# Changing a nanobody against glycine cleavage system H protein

The target is a Flavobacteriaceae glycine cleavage system H protein, the lipoyl-bearing carrier in glycine breakdown. The site is built around strands, with neighbouring loops and a helical stretch.

Target sequence: MLQVPKNRYYTKDHLWLQKIGIYDFYVGITDFGQKELGTIDLIELTPKKKLLKEGTSWGVVYGINNILNLMTPFDCVILERNEELQKHITYINTAPYKYWFAILSSKIETASLLTYQEYKELTQ

Starting nanobody: QVKLEESGGGLVQAGGSLRLSCAASERSEDSLYDAWFRQAPGAEREFVAVIGWLPGRTYYADSVKGRFTISRDNAKVTVYLQMNNLKREDTAVYFCAVGPSVGFVKDPNDYKYWGQGTQVTVSS

The two are predicted to dock like this:
């Protein structure tokens, strides 16, 4: 059974976002995303403070079954990367909503992001 | 703008081999993945194989594992699909695609650049 927490926003490219400030979000990959990847063995993230236009890759996740490109659906800045993520890589498979990948800053309105219900419908 | 041209398709008897080529007009810094997809009449486009630039990981659809090999010649800006032990089920139009992929590299909806397709027909 896929986990889709109600207290997050989602993208079509299998990211979850959790608002932590006026413009700031934790971002990670969804339970669907980690299941499609299988066991994750490598994560590469772009340098922090890089300006990203909508549709730009900010990282890559390598699993035994698939590769997921981390794309932003909106213009943003990477404020921070989770530098401890590689040390805890297998925990992403078991607890994807606890292990954020980055902090993004954007003026995006949350109404333009997917709700948990919309994301559940996308991935059922 | 990257333009892709497939070649090497044709008619072949079951058990035979073909080698498809996909020549790119240029390489951009956004050309991170080279993939092959195929589409049989009345079916959706399905994933066949993908090769990444760095690391040079390859992934295959289960239906072609052990029979098909994707490879790349960086000097010629050309990707290949070697198809061995062909079966009637392999009959389709084969398309090359080049990304950045949006989301999963196995998802055809996640590729920006596509070739025109080359027909492969496997007779009994």
């Amino acid at each position: 059974m896929l986990q889709v927490p109600k207290n997050r926003y989602y993208t079509k490219d299998h990211l979850w976002l959790q608002k932590i400030g006026i413009y700031d979000f934790y971002v990670g990959i969804t339970d669907f995303g980690q299941k499609e990847l299988g066991t994750i063995d490598l994560i590469e993230l772009t340098p922090k403070k890089k300006l990203l236009k909508e549709g730009t890759s900010w990282g890559v996740v390598y699993g035994i079954n698939n590769i997921l490109n981390l794309m932003t659906p909106f213009d943003c800045v990477i404020l921070e990367r989770n530098e401890e993520l590689q040390k805890h890589i297998t925990y992403i498979n078991t607890a994807p909503y606890k292990y954020w990948f980055a902090i993004l800053s954007s003026k995006i309105e949350t109404a333009s992001l997917l709700t948990y219900q919309e994301y559940k419908e996308l991935t059922q | 703008q990257v333009k892709l041209e497939e070649s090497g398709g044709g008619l072949v008897q079951a058990g035979g081999s073909l080698r498809l080529s996909c020549a790119a007009s240029e390489r951009s810094e956004d050309s991170l993945y080279d993939a092959w997809f195929r589409q049989a009449p009345g079916a959706e486009r399905e994933f066949v194989a993908v090769i990444g630039w760095l690391p040079g990981r390859t992934y295959y659809a289960d239906s072609v594992k052990g029979r098909f090999t994707i490879s790349r010649d960086n000097a010629k800006v050309t990707v290949y699909l070697q198809m061995n032990n062909l079966k009637r089920e392999d009959t389709a139009v084969y398309f090359c695609a080049v990304g950045p992929s949006v989301g999963f590299v196995k998802d055809p909806n996640d590729y920006k650049y596509w070739g025109q397709g080359t027909q492969v027909t496997v007779s009994s």

Structures and outcomes here are computed predictions, with no measurement to confirm which way binding shifts. Numbering is sequential along each chain, not by an antibody scheme, and residues belong to the nanobody unless marked as the target's.

In the starting design, the first running best, CDR1 meets target I67 and N69, and CDR2 reaches target D41 and Y62. CDR3 pairs its backbone with the target strand from I67 to N69.

## Mutant 1: F104→L

Problem: What does F104→L do in CDR3?

Solution: It is predicted to be harmless but no improvement, so the starting design stays. Phenylalanine rests against target H14, G33, E36, L37, N66 and L68. The smaller leucine loses target G33 and L37 but keeps the rest, which apparently suffices.

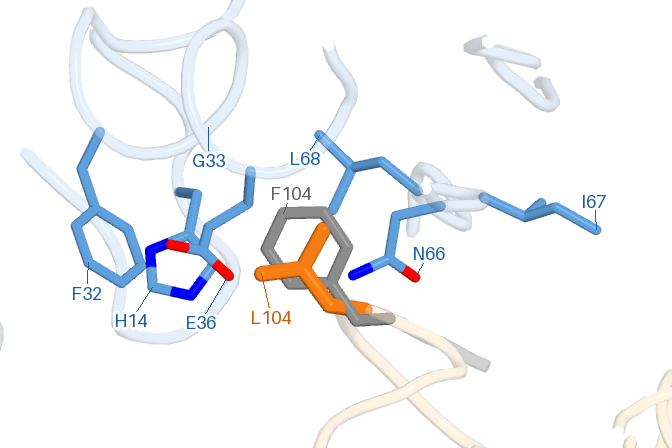
F104→L near target H14, E36 and L68, with the old side chain gray, the new one orange and target residues blue. Here and below, any dashes link polar atoms that lie close in one sampled model; the text counts only contacts that most of the models share.

## Mutant 2: Y59→G, G103→D and V105→I

Problem: How do Y59→G in CDR2 and G103→D and V105→I in CDR3 fare together?

Solution: The predicted effect is strongly negative, and all are dropped. Originally, Y59 lies along target N65 to I67 and hydrogen-bonds to the target G63 backbone, while G103 and V105 pair with the target strand. The mutant cannot be placed reliably. Losing the ring or putting an acid near target D13 may hurt, but no change can be singled out.

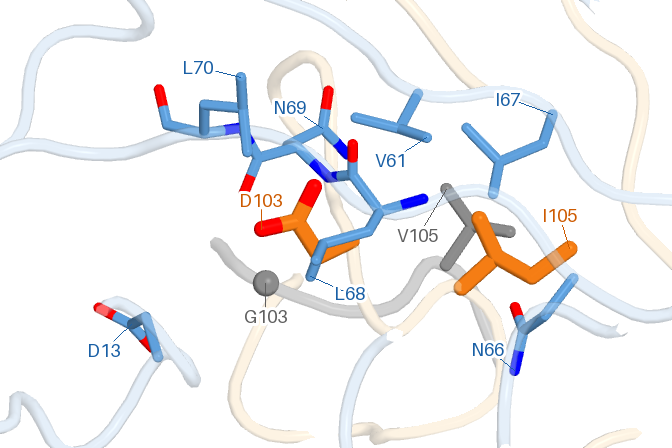
G103→D and V105→I laid onto the earlier pose, near target D13, I67 and N69.

## Mutant 3: Y33→F, W53→L and V102→G

Problem: What follows from Y33→F, W53→L and V102→G, one in each CDR?

Solution: The set is predicted to be helpful and becomes the running best. Without its hydroxyl, residue 33 loses a hydrogen bond to target N69 and sits against nonpolar target V60 and I67. Residue 53 has no lasting target contact in either form, and residue 102 only grazes target D13 and M71. This mutant alone cannot divide the credit.

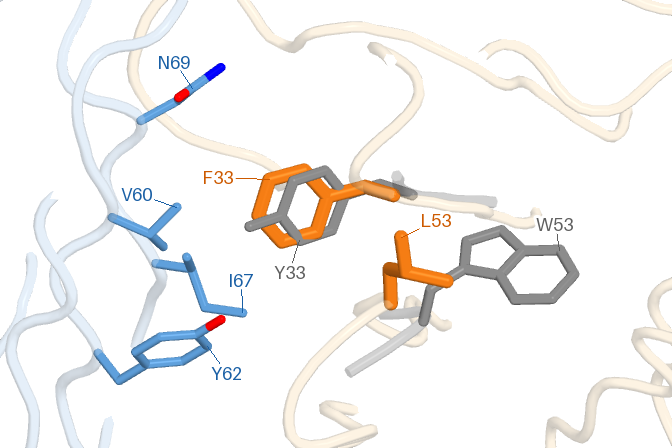
Y33→F and W53→L with target V60, Y62, I67 and N69.

## Mutant 4: F104→L

Problem: What does F104→L do in this new background?

Solution: Here the predicted effect is positive, and leucine is carried forward. It keeps target H14, E36 and L68, giving up the ring's contacts with target F32, G33, L37 and N66. Those losses do not explain the gain, but the value of this change evidently depends on its background.

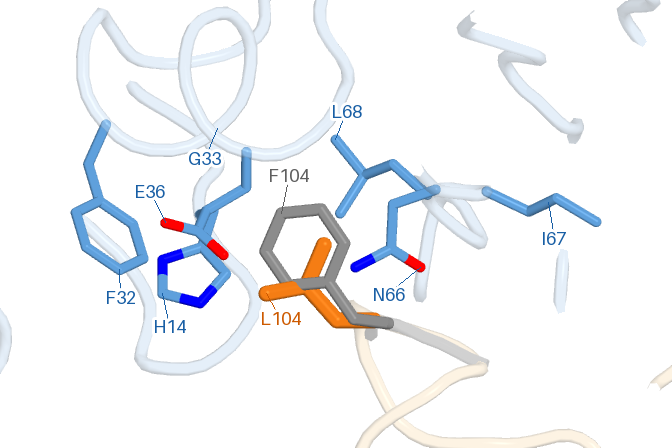
F104→L beside target H14, F32, E36 and L68.

## Mutant 5: P100→F

Problem: How does P100→F in CDR3 compare with the running best?

Solution: The predicted effect is neutral, so proline stays. Proline only brushes target N69 and M71, whereas phenylalanine leans on that asparagine. Elsewhere, G102 gains a backbone hydrogen bond to target N69 and L104 reaches target N66, but F33 leaves target N69 and L54 loses its bond to target Y62. These shifts may cancel.

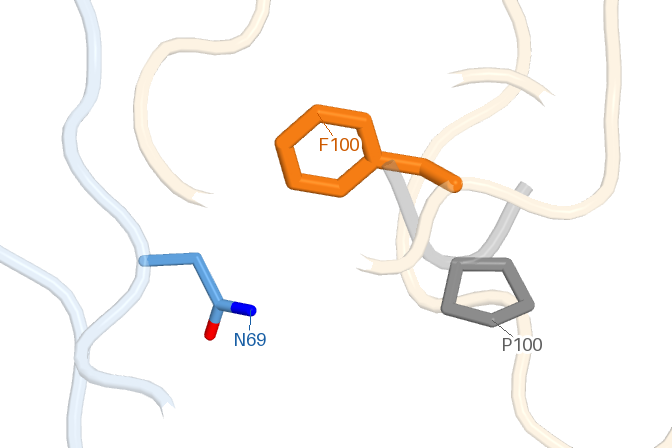
P100→F near target N69, with the old binder laid onto the new pose.

## Mutant 6: F33→Y

Problem: What happens when F33→Y returns the hydroxyl to CDR1?

Solution: This is predicted to be harmful, and F33 remains. Tyrosine regains the hydrogen bond to target N69 but loses target V60. Tested alone, the position favors phenylalanine, perhaps because the bond does not repay the cost of stripping water from the hydroxyl.

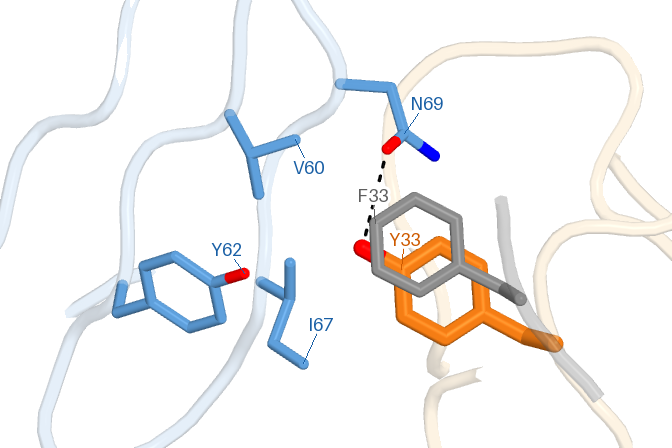
F33→Y among target V60, I67 and N69.

## Mutant 7: G103→W

Problem: What is the effect of G103→W in CDR3?

Solution: It is predicted to be very harmful and is discarded. Glycine's backbone bonds to target D13 and N69. Tryptophan keeps only the latter bond and presses against target H14 and L68, while L104 loses target L68. The large ring probably competes with its neighbour for space.

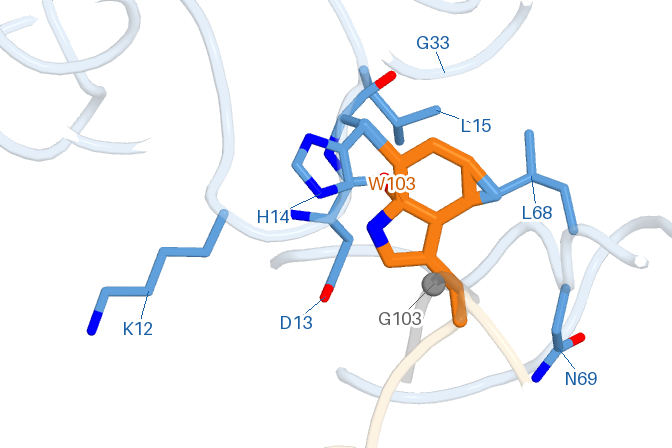
G103→W near target D13, H14, L68 and N69.

## Mutant 8: G103→S

Problem: How does the same position respond to G103→S?

Solution: The predicted effect is negative, so glycine stays. Serine preserves backbone pairing with target N69 and touches target D13, but the hydrogen bond to that aspartate disappears. Even a small side chain seems to disturb this close approach.

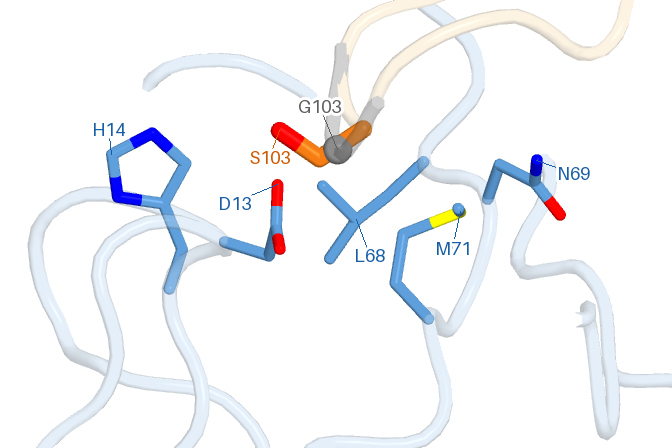
G103→S beside target D13 and N69.

## Mutant 9: P55→V

Problem: What does P55→V do in CDR2?

Solution: Valine is predicted to be harmless, without benefit, and is not adopted. Like proline, it offers a nonpolar surface to target Y62. The L54 backbone loses its hydrogen bond to that tyrosine at no evident cost.

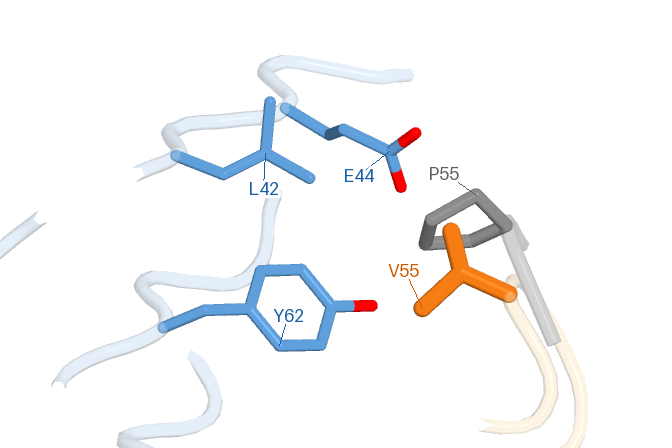
P55→V with target L42, E44 and Y62.

## Mutant 10: G52→A

Problem: What comes of adding a methyl group to CDR2 through G52→A?

Solution: The predicted effect is positive, and A52 joins the running best. Glycine has no persistent target contact, while alanine just reaches target Y62 and I67. Such light contact is a thin explanation, though the methyl may fill a small gap or steady the loop.

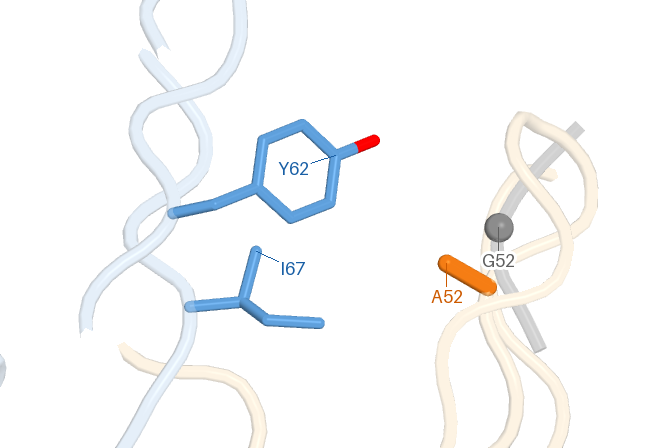
G52→A near target Y62 and I67.

## Mutant 11: R57→Y, L104→I and V105→I

Problem: How does R57→Y in CDR2 combine with L104→I and V105→I in CDR3?

Solution: Together they are predicted to be very harmful, and none is kept. Residue 57 trades its salt bridge with target D41 for a hydrogen bond. I104 keeps leucine's partners, but residue 105 loses backbone pairing with target I67, and K106 loses its backbone bond to target N66. Lost charge pairing, a loosened strand or both could be responsible.

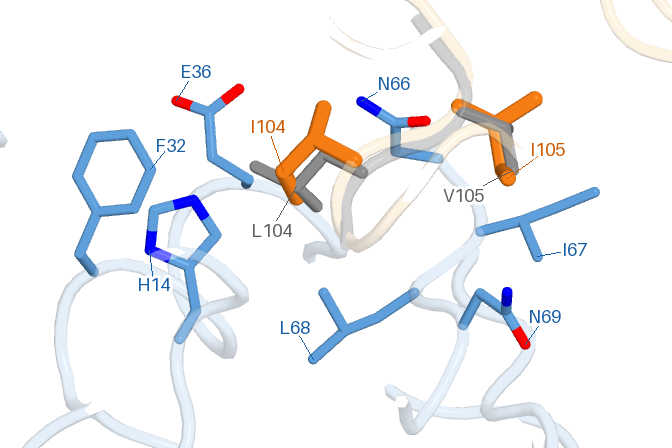
L104→I and V105→I beside target H14, N66, I67 and L68.

## Mutant 12: P55→L

Problem: What does P55→L bring to CDR2?

Solution: Its predicted effect is neutral, leaving the running best unchanged. Leucine retains target Y62 and extends to target E44, while L54 loses its backbone bond to target Y62. The extra reach yields no net gain.

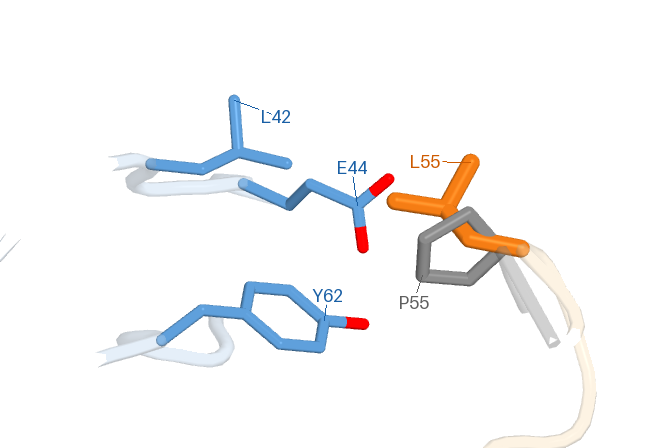
P55→L near target E44 and Y62.

## Mutant 13: P100→K

Problem: What happens when P100→K adds a positive charge to CDR3?

Solution: Lysine is predicted to be helpful and is carried forward. Proline has no stable target contact here, and lysine only skims target N69 and M71. However, D110 gains a salt bridge with target K12, while G103 loses its bond to target D13. The benefit may be indirect, through a shifted loop or added charge facing an acidic site.

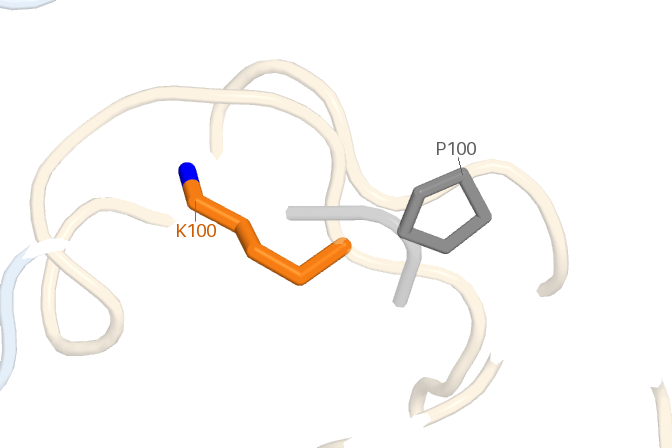
P100→K, with no target residue close enough to draw.

## Mutant 14: G103→E

Problem: How does G103→E fare in CDR3?

Solution: The predicted effect is strongly negative, and glycine is retained. Backbone pairing with target N69 survives, but glutamate crowds target H14 and brings its negative charge beside target D13. L104 loses target H14, K106 its backbone bond to target N66, and D110 its salt bridge. Repulsion probably compounds the cost of any side chain here.

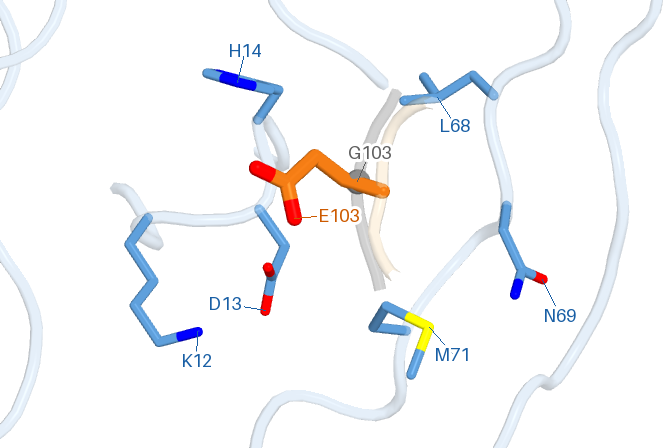
G103→E among target K12, D13, H14 and N69.

## Mutant 15: P55→E

Problem: What does an acid do in CDR2 with P55→E?

Solution: It is predicted to be harmless but no better, so proline stays. Glutamate maintains contact with target Y62 and adds target L42, presumably through its carbon stem. The position appears tolerant even of charge.

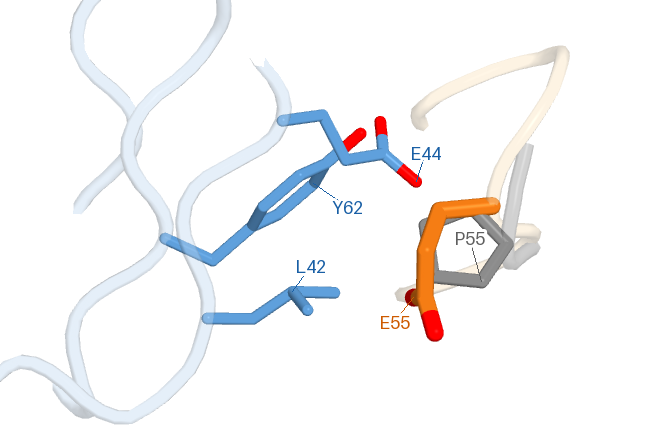
P55→E beside target L42, E44 and Y62.

## Mutant 16: S101→K

Problem: What follows from S101→K in CDR3?

Solution: The predicted effect is neutral, and serine remains. Both residues bond to target N69 through the backbone, which may be why the side chain matters little. A new contact between R57 and target L42 brings no clear advantage.

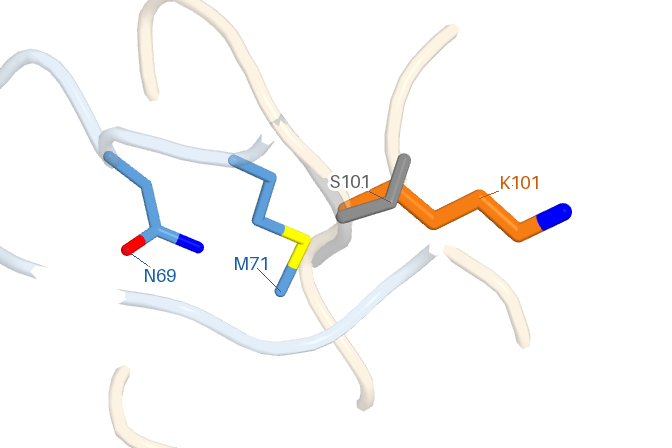
S101→K near target N69 and M71.

## Mutant 17: R57→P

Problem: How does CDR2 respond to R57→P?

Solution: Proline is predicted to be harmful, so arginine stays. Contact with target Y62 persists, but the salt bridge with target D41 is gone. That charge pair likely matters, although proline could also strain the backbone.

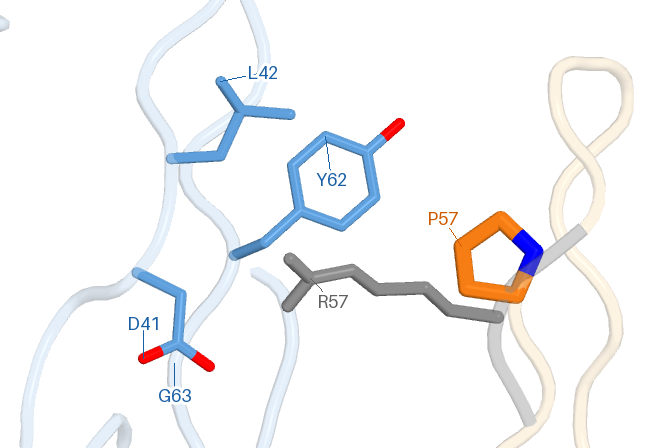
R57→P with target D41, L42 and Y62.

## Mutant 18: L104→S

Problem: What does L104→S do in CDR3?

Solution: It is predicted to be very harmful, and leucine is kept. Leucine nestles among target H14, E36, N66 and L68, whereas serine offers only a hydrogen bond to target N66. K106 also loses its backbone bond to that asparagine. A small polar group probably leaves this pocket underfilled.

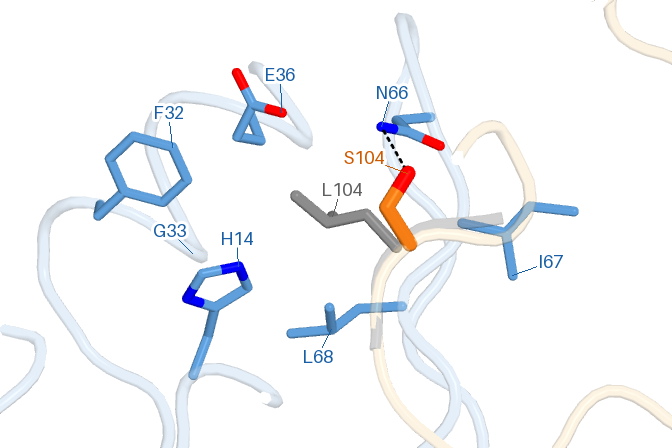
L104→S among target H14, E36, N66 and L68.

## What this target wants

The overall best is mutant 13, which carries Y33→F, G52→A, W53→L, P100→K, V102→G and F104→L. It is predicted to bind far better than the start, and its interface is modelled with confidence.

Final nanobody: QVKLEESGGGLVQAGGSLRLSCAASERSEDSLFDAWFRQAPGAEREFVAVIALLPGRTYYADSVKGRFTISRDNAKVTVYLQMNNLKREDTAVYFCAVGKSGGLVKDPNDYKYWGQGTQVTVSS

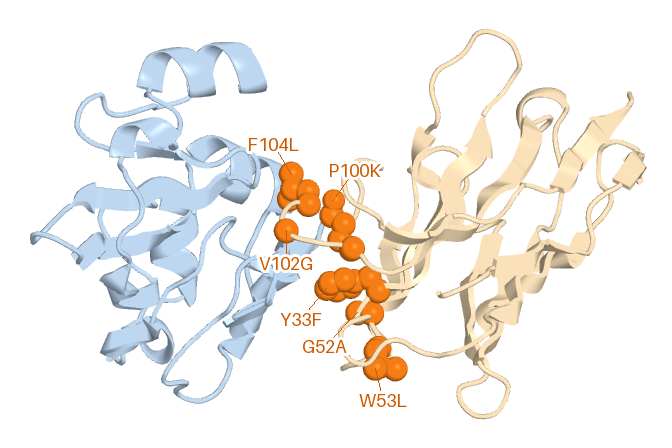
The whole final complex, with the target pale blue, the binder pale orange and side chains that differ from the start as orange spheres.

The predictions favor a CDR3 that pairs its backbone with target I67 and N69 through V105 and G103. They prefer glycine at 103 and a substantial nonpolar side chain at 104, where leucine matches or beats phenylalanine depending on background. Lysine at 100 is favored too, accompanied by a salt bridge between D110 and target K12.

In the other loops, they favor phenylalanine at 33 against target V60 and I67, alanine at 52, and arginine at 57 opposite target D41. Y59 covers target I64 to I67 but is never changed alone. Positions 55 and 101 tolerate the replacements tried, without gain.

The predictions argue against a side chain at 103, especially a bulky or acidic one, a hydroxyl on the ring at 33, a small polar residue at 104, and changes that break the R57 salt bridge or the strand pairing.